Mutating a minibinder against a Gemmatimonadota BIG2 domain-containing protein

The target is a BIG2 domain-containing protein from Gemmatimonadota.

Target sequence: MTYTFKLARRLASNHRLASLVLLAALGACGGSSPTGSDSTPPPVTATSGWLTVQLATPNSDDGAVQFAVSGPGVDSIRTVSPYSGHAMVAVSGSGHLVVTGSIASGVVARVWVRDVSKASQVTASVRAAAVRNTYGLQDVSAYRALVVR

Starting binder: DKEEYKIKLIEYAKKLIEKKMGKKNAGKAYFTFLEQFFEIANKDLSEKELKKEVDKLVKEAIKQ

The two are predicted to dock like this:
């Protein structure tokens, strides 16, 4: 007398645990100065560093491009290989840069800033461009410059 | 305000070079002017002196 009642009922584990992991890994390191009555907090120093200037150009024949760079703590500007460049940075932090070579979209320069935490306030724009070899000035309305940390 | 005036002088120079040479031929002269202007732009020059230097540099750049 054998009825093979093989209802292999695989119990579907109803595991609908949407694990809501609230990681309060953020210590409340609020800089309140409750430690003692005469504590002297350490000086806060900015971290200097390089930012990059990235060019987006619609053209394949750029031979020279002029940039303006501005923002807090802009100290100096240098081109990157393989480009040649000339820069002038005023005491106010207004920077001017000419890049020459066979210029393509991508990284064209680095900007030294005194405080990298303010990188989002550093801007760049394209002011002029010239064709390689023929030296015609180009319309730059479609050019974009971006400063990236 | 001195920085604003320098920017105005750069645009003035660009327009002069474009007028003299046309946009098709202006690029070499304009970028030569810019590189030379960068060498003097932070000097302690009055606005009158700076304008005089710009006019000189434009004239020199067009001659090339």
């Amino acid at each position: 007398m054998t009825y093979t009642f093989k209802l292999a009922r695989r119990l579907a584990s109803n595991h609908r645990l949407a694990s809501l992991v609230l990681l309060a890994a953020l210590g409340a390191c609020g800089g309140s100065s409750p430690t003692g009555s005469d504590s002297t907090p350490p000086p806060v120093t900015a971290t200097s560093g390089w930012l990059t200037v990235q060019l987006a150009t619609p053209n394949s024949d750029d031979g020279a491009v002029q940039f303006a760079v501005s923002g807090p703590g802009v100290d100096s500007i240098r081109t990157v290989s393989p480009y040649s460049g000339h820069a002038m940075v005023a005491v106010s932090g207004s920077g001017h840069l000419v890049v020459t070579g066979s210029i393509a979209s991508g990284v064209v320069a680095r900007v030294w800033v005194r405080d990298v935490s303010k990188a989002s306030q550093v801007t760049a724009s394209v002011r002029a461009a010239a064709v390689r070899n023929t030296y015609g000035l180009q319309d730059v309305s479609a050019y974009r410059a971006l400063v990236v940390r | 305000d001195k920085e604003e005036y320098k920017i105005k002088l750069i645009e003035y120079a660009k327009k002069l070079i474009e007028k003299k040479m046309g946009k098709k031929n202006a690029g070499k002269a304009y970028f030569t002017f810019l590189e030379q202007f960068f060498e003097i732009a932070n000097k302690d020059l009055s606005e009158k002196e700076l304008k005089k230097e710009v006019d000189k540099l434009v004239k020199e750049a067009i001659k090339q």

Every structure and every effect on binding here is a computed estimate, and none has been measured.

Step 1 is E35Y, in the binder's second helix, where the glutamate lies against the target's H86. The design ranks about the same, so the start remains the running best. The tyrosine adds a backbone hydrogen bond to H86 and reaches V98, with no apparent net benefit.

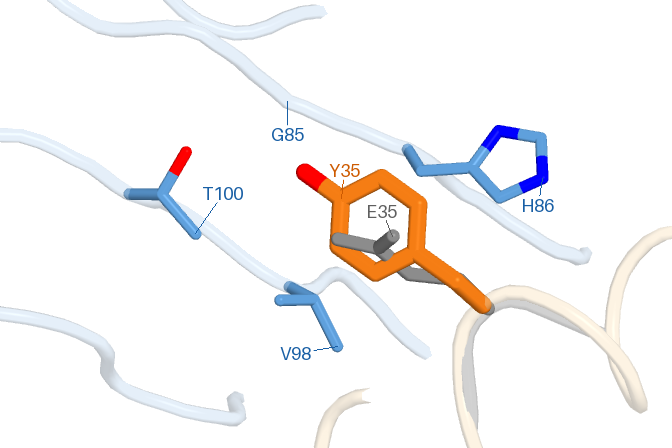
E35Y beside target G85, H86, V98 and T100, with the old side chain gray, the new one orange and target residues blue. Dashes in these pictures mark polar contacts in a single prediction; the text goes by what most predictions agree on, which may be fewer bonds.

Step 2, F38L, replaces a ring in the same helix that covers target strand residues H86, A87, M88, H96, L97 and V98. Predicted affinity decreases sharply. Leucine keeps only H86, M88 and H96, so with its neighbors unchanged it probably fills this broad patch less well.

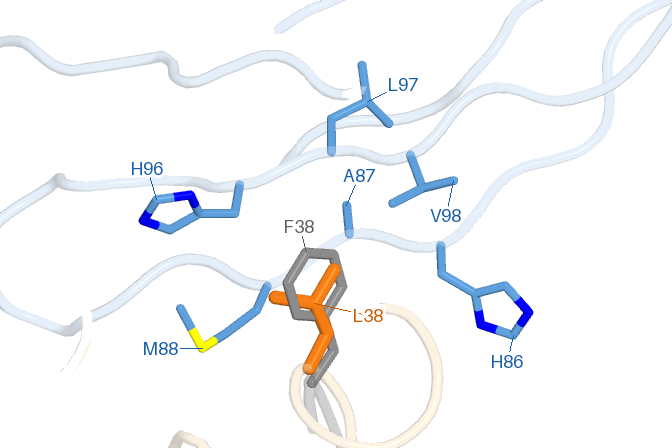
F38L with target H86, A87, M88, H96, L97 and V98.

Step 3 is Y30F, also in helix 2. The tyrosine hydrogen-bonds to target Q66 and touches A128. This variant is expected to be a much weaker binder. Phenylalanine still meets Q66 but cannot hydrogen-bond, and the pose shifts: the binder's N-terminus gains target A90 and V91, while its contacts with Y135 and L137 thin out. The hydroxyl likely helps position the helix.

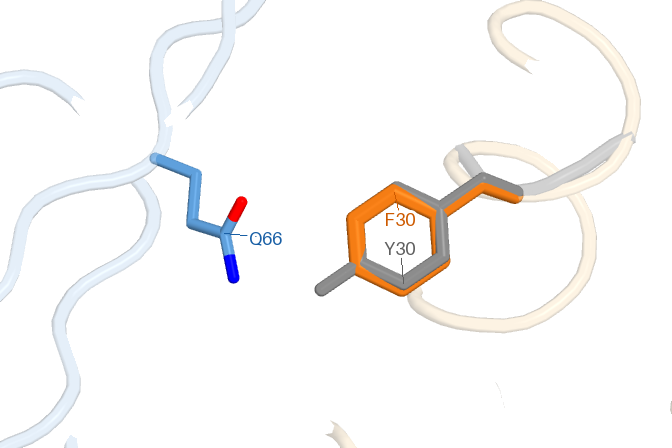
Y30F and target Q66, with the old binder laid onto the new pose.

Step 4 is F31L+L34A. The binder's F31 sits on target A64, V65, Q66, V98 and A128 to A130, and its L34 on Q66 and V98. The pair ranks far worse, and the binder cannot be placed reliably. Shrinking both plausibly removes too much hydrophobic contact, though their shares can't be separated.

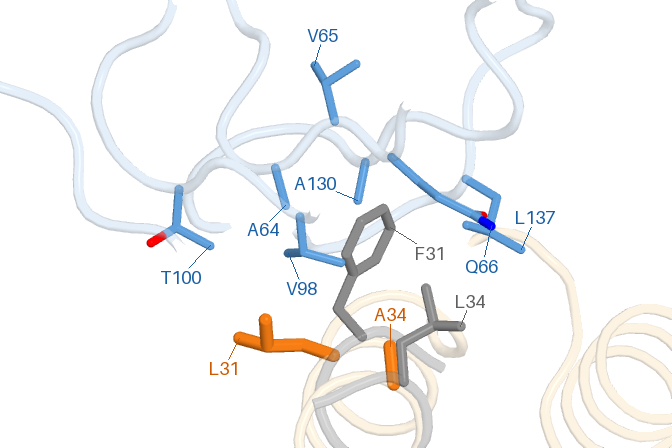
F31L+L34A laid onto the earlier pose, near target A64, V65, Q66, V98 and A130.

Step 5, E11R+Y30M, changes a helix 1 glutamate that forms a salt bridge with target R127, along with the tyrosine bonded to Q66. Predicted binding is much weaker, again without a trustworthy pose. Arginine would face a like charge and methionine lacks the hydroxyl, so either could be responsible.

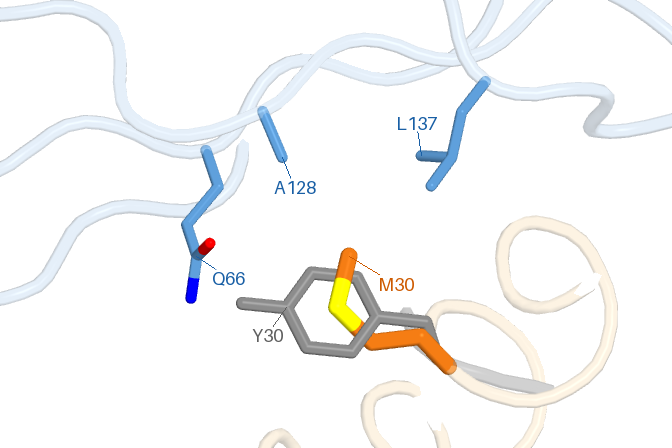
Y30M near target Q66, A128 and L137.

Step 6 is E3D+A26S. E3, in the binder's N-terminal loop, touches target A90, and A26 in helix 2 touches L137. Predicted affinity increases, and this becomes the running best. D3 keeps A90 and hydrogen-bonds to the backbone of V91 and S92. S26 only grazes L137, and binder E18, K23 and G27 lose contacts with that loop, although F31 gains Y135. The shorter acid may anchor the N-terminus better, but neither mutation is tested alone.

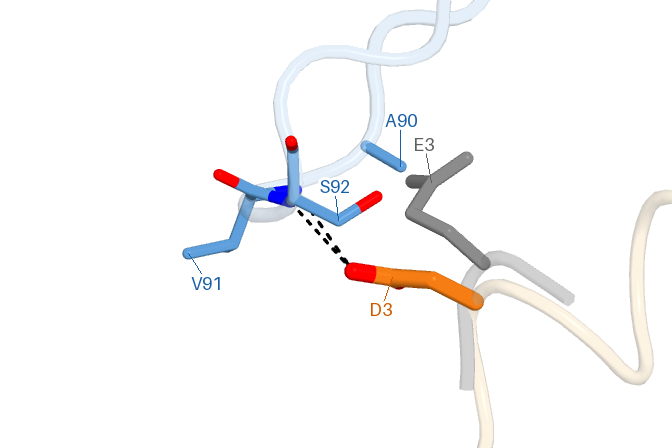
E3D with target A90, V91 and S92, the old binder laid onto the new pose.

Step 7, A13G, alters a helix 1 residue with no consistent target contact. It ranks better and is carried forward. The glycine stays off the target too, but binder I10 now meets target H96. Helix 1 may settle a little differently, although the contacts don't really explain the gain.

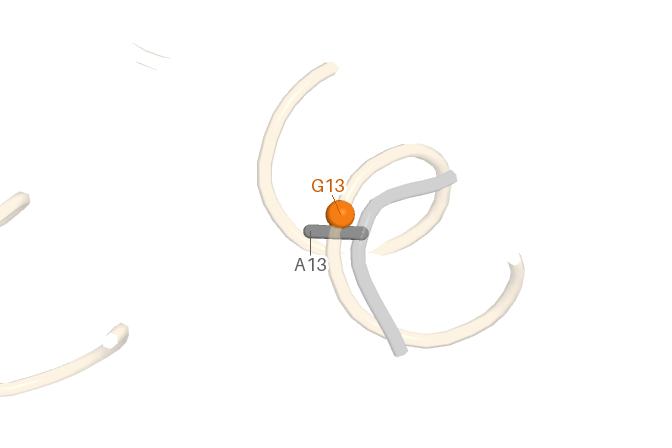
A13G, with no target residue close enough to draw.

Step 8 applies E35Y to the new running best, where E35 still rests on target H86. Predicted binding is weaker. The tyrosine spreads over G85, H86, V98 and T100, while binder Y30 loses packing against Q66 and L34 loses V98. In this setting the added ring may displace its neighbors.

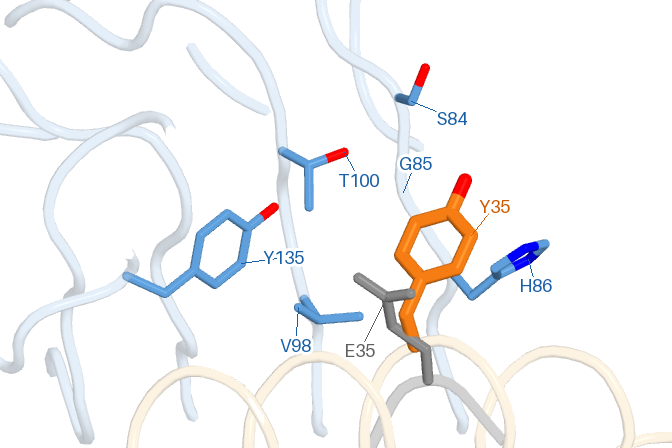
E35Y with target G85, H86, V98 and T100.

Step 9 is L34V+F38L, at the leucine on target Q66 and V98 and the phenylalanine spanning H86 to M88 and H96 to V98. Predicted affinity decreases greatly. L38 reaches the same residues as the ring did, but V34 loses Q66 and binder K6 loses M88. Two smaller side chains may leave the interface underfilled.

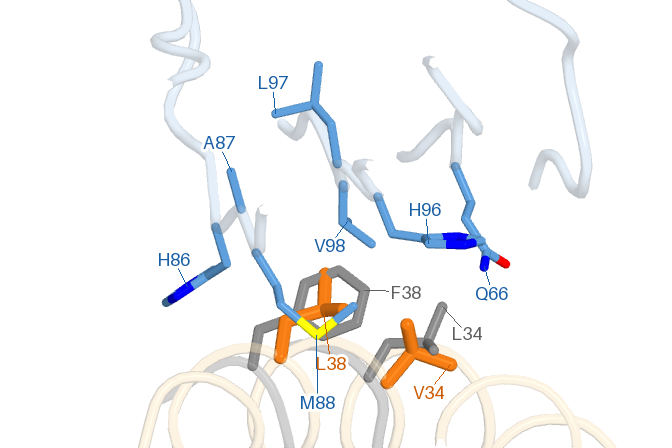
L34V+F38L with target Q66, H86, M88, H96 and V98.

Step 10, K28R, swaps a helix 2 lysine that leans on target Y135. Predicted affinity is essentially unchanged, and the lysine stays. Arginine keeps Y135 and adds a hydrogen bond to the N133 backbone, which may be too exposed to count for much.

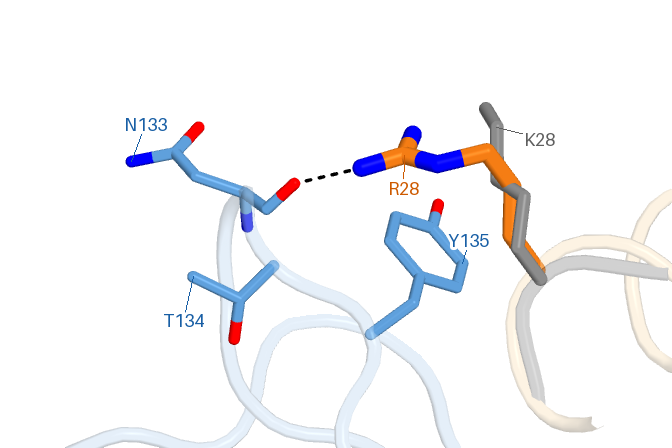
K28R beside target N133, T134 and Y135.

Step 11 is D3E+F31L+E35I+F37Y. D3 holds target A90 and V91, F31 covers its patch around V98 and A128 to A130, E35 touches H86, and F37 only brushes M88. The design ranks much worse and has no dependable pose. F31L is a suspect, since step 4 shares both it and the result, but it is never isolated.

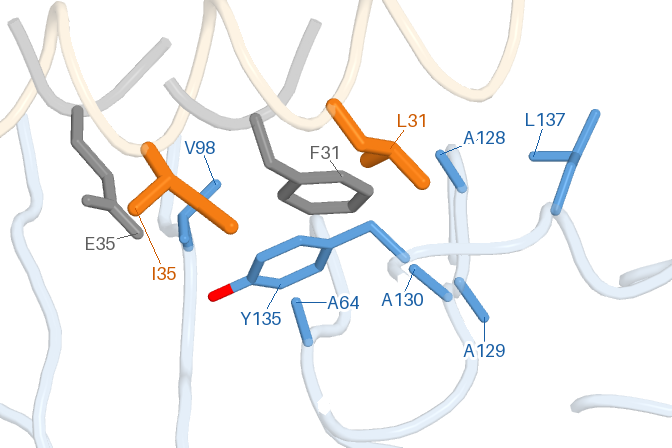
F31L and E35I near target A64, V98, A128, A129, A130 and Y135.

Step 12, D3K+L34V+E35R+F37E, again changes the binder residues at V91, H86 and M88, plus the leucine on Q66 and V98. A far weaker binder is expected. K3 touches M88 and A90 but loses the backbone hydrogen bond, and V34 hardly reaches the target. R35 and E37 contact what their predecessors did, while F31 loses V65 and Q66, and F38 loses L97. The loss is probably shared among several changes.

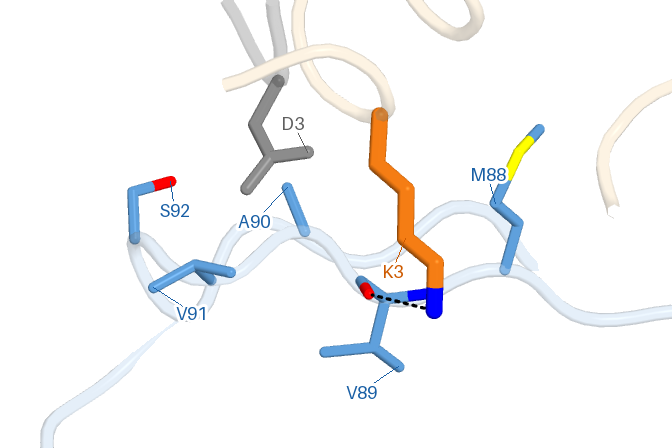
D3K with target M88, A90, V91 and S92.

Step 13 is K23E+K28V. The first lysine, in a binder loop, skims target L137, and the second lies on Y135. The result ranks worse. Both replacements keep those same partners, so the contacts offer no explanation.

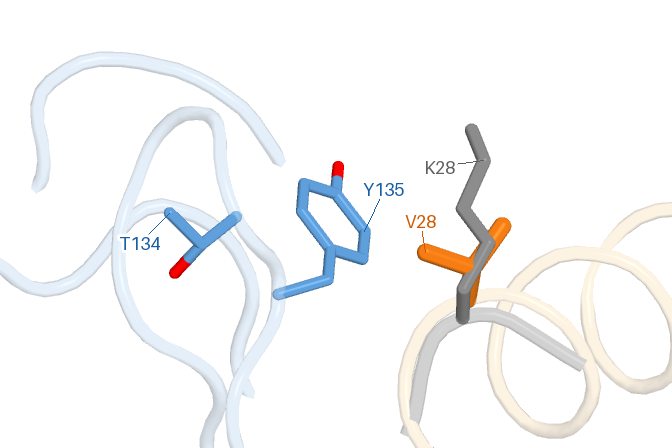
K28V beside target T134 and Y135.

Step 14 combines E35Y+F38L, a helical turn apart, where both old residues touch target H86 and the phenylalanine extends to M88 and H96 to V98. Predicted binding is about equal, and the running best stands. Y35 covers G85, H86, V98 and T100, L38 holds H86, M88, L97 and V98, and binder I7 gains H96. Each mutation has ranked worse alone, so they seem to compensate, perhaps because leucine makes room for tyrosine.

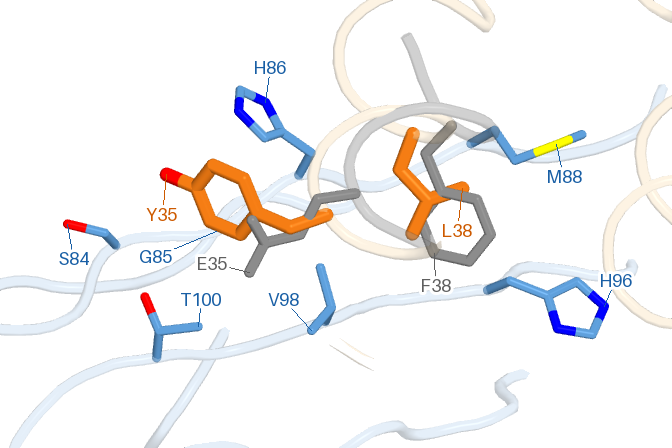
E35Y+F38L with target G85, H86, M88, H96, V98 and T100.

Step 15 is E35Y+F38L+E39I+I62V. Besides the same two sites, it changes E39, which touches target H86, and I62 in helix 3, which has no regular target contact. Predicted binding is stronger, and all four mutations enter the running best. Y35 hydrogen-bonds to H86 and touches V98 and T100, L38 reaches everything the phenylalanine did, I39 sits on H86, and I7 gains S94 and H96. Compared with step 14, the difference is E39I+I62V. A nonpolar neighbor for H86 is a plausible cause, but an indirect effect of V62 can't be excluded.

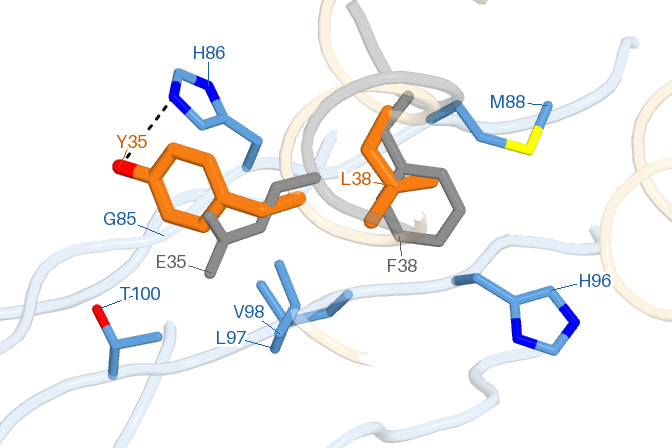
E35Y and F38L with target H86, M88, H96, L97, V98 and T100.

Step 16, I39V, trims the binder isoleucine lying on target H86. The ranking barely moves, and isoleucine is kept. Valine still touches H86, so the extra carbon appears dispensable.

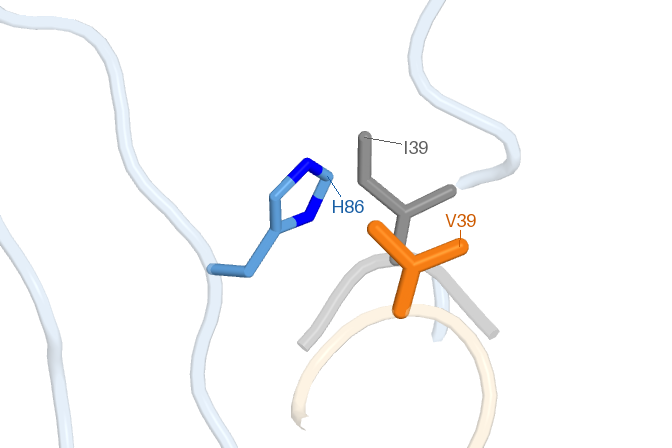
I39V beside target H86.

Step 17 is I10S+K23Y, where I10 in helix 1 rests on target H96 and K23 just reaches L137. Predicted affinity drops steeply. Y23 gains packing against L137, but S10 nearly loses H96, I7 loses S94 and H96, and D3 loses packing against V91. The small polar serine probably loosens helix 1, although K23Y may contribute.

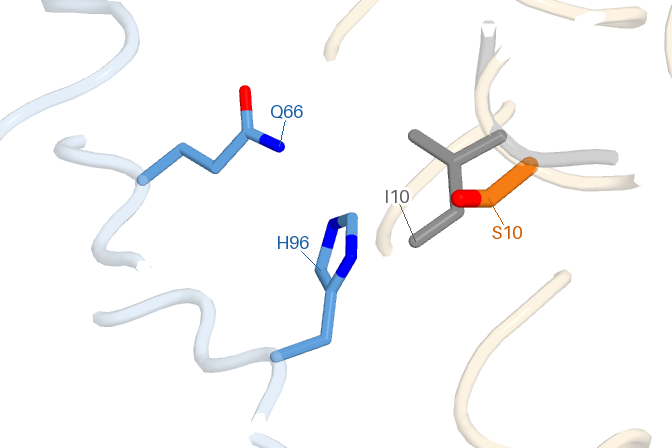
I10S near target Q66 and H96.

The best design overall comes from step 15 and carries E3D+A13G+A26S+E35Y+F38L+E39I+I62V. It ranks far better than the start, and its interface is predicted with confidence.

Final binder: DKDEYKIKLIEYGKKLIEKKMGKKNSGKAYFTFLYQFLIIANKDLSEKELKKEVDKLVKEAVKQ

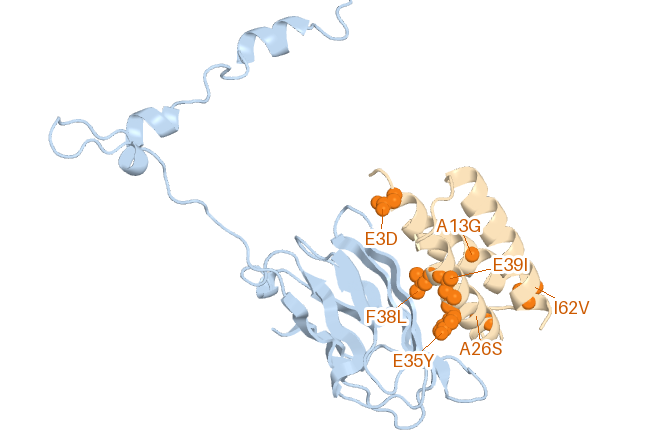
The final complex, with the target pale blue, the binder pale orange and the side chains that differ from the start as orange spheres.

The predictions favor a helix laid across the target's strands, with tyrosine at binder position 30 to hydrogen-bond to Q66, phenylalanine at 31 over A64 to Q66, V98 and A128 to A130, and leucine at 34 on Q66 and V98. The evidence for 31 and 34 comes only from combined mutations. Positions 35 and 38 are best chosen together: glutamate with phenylalanine and tyrosine with leucine rank alike, and the latter pair does better in the design with a branched nonpolar residue at 39 on H86 and valine at 62.

At the edge, the favored designs have aspartate at 3 bonded to the V91 backbone and isoleucines at 7 and 10 against H96, while lysine or arginine serves at 28 on Y135. The predictions argue against removing the Y30 hydroxyl, shrinking 31 or 34, using L38 without Y35, and probably putting a small polar residue at 10.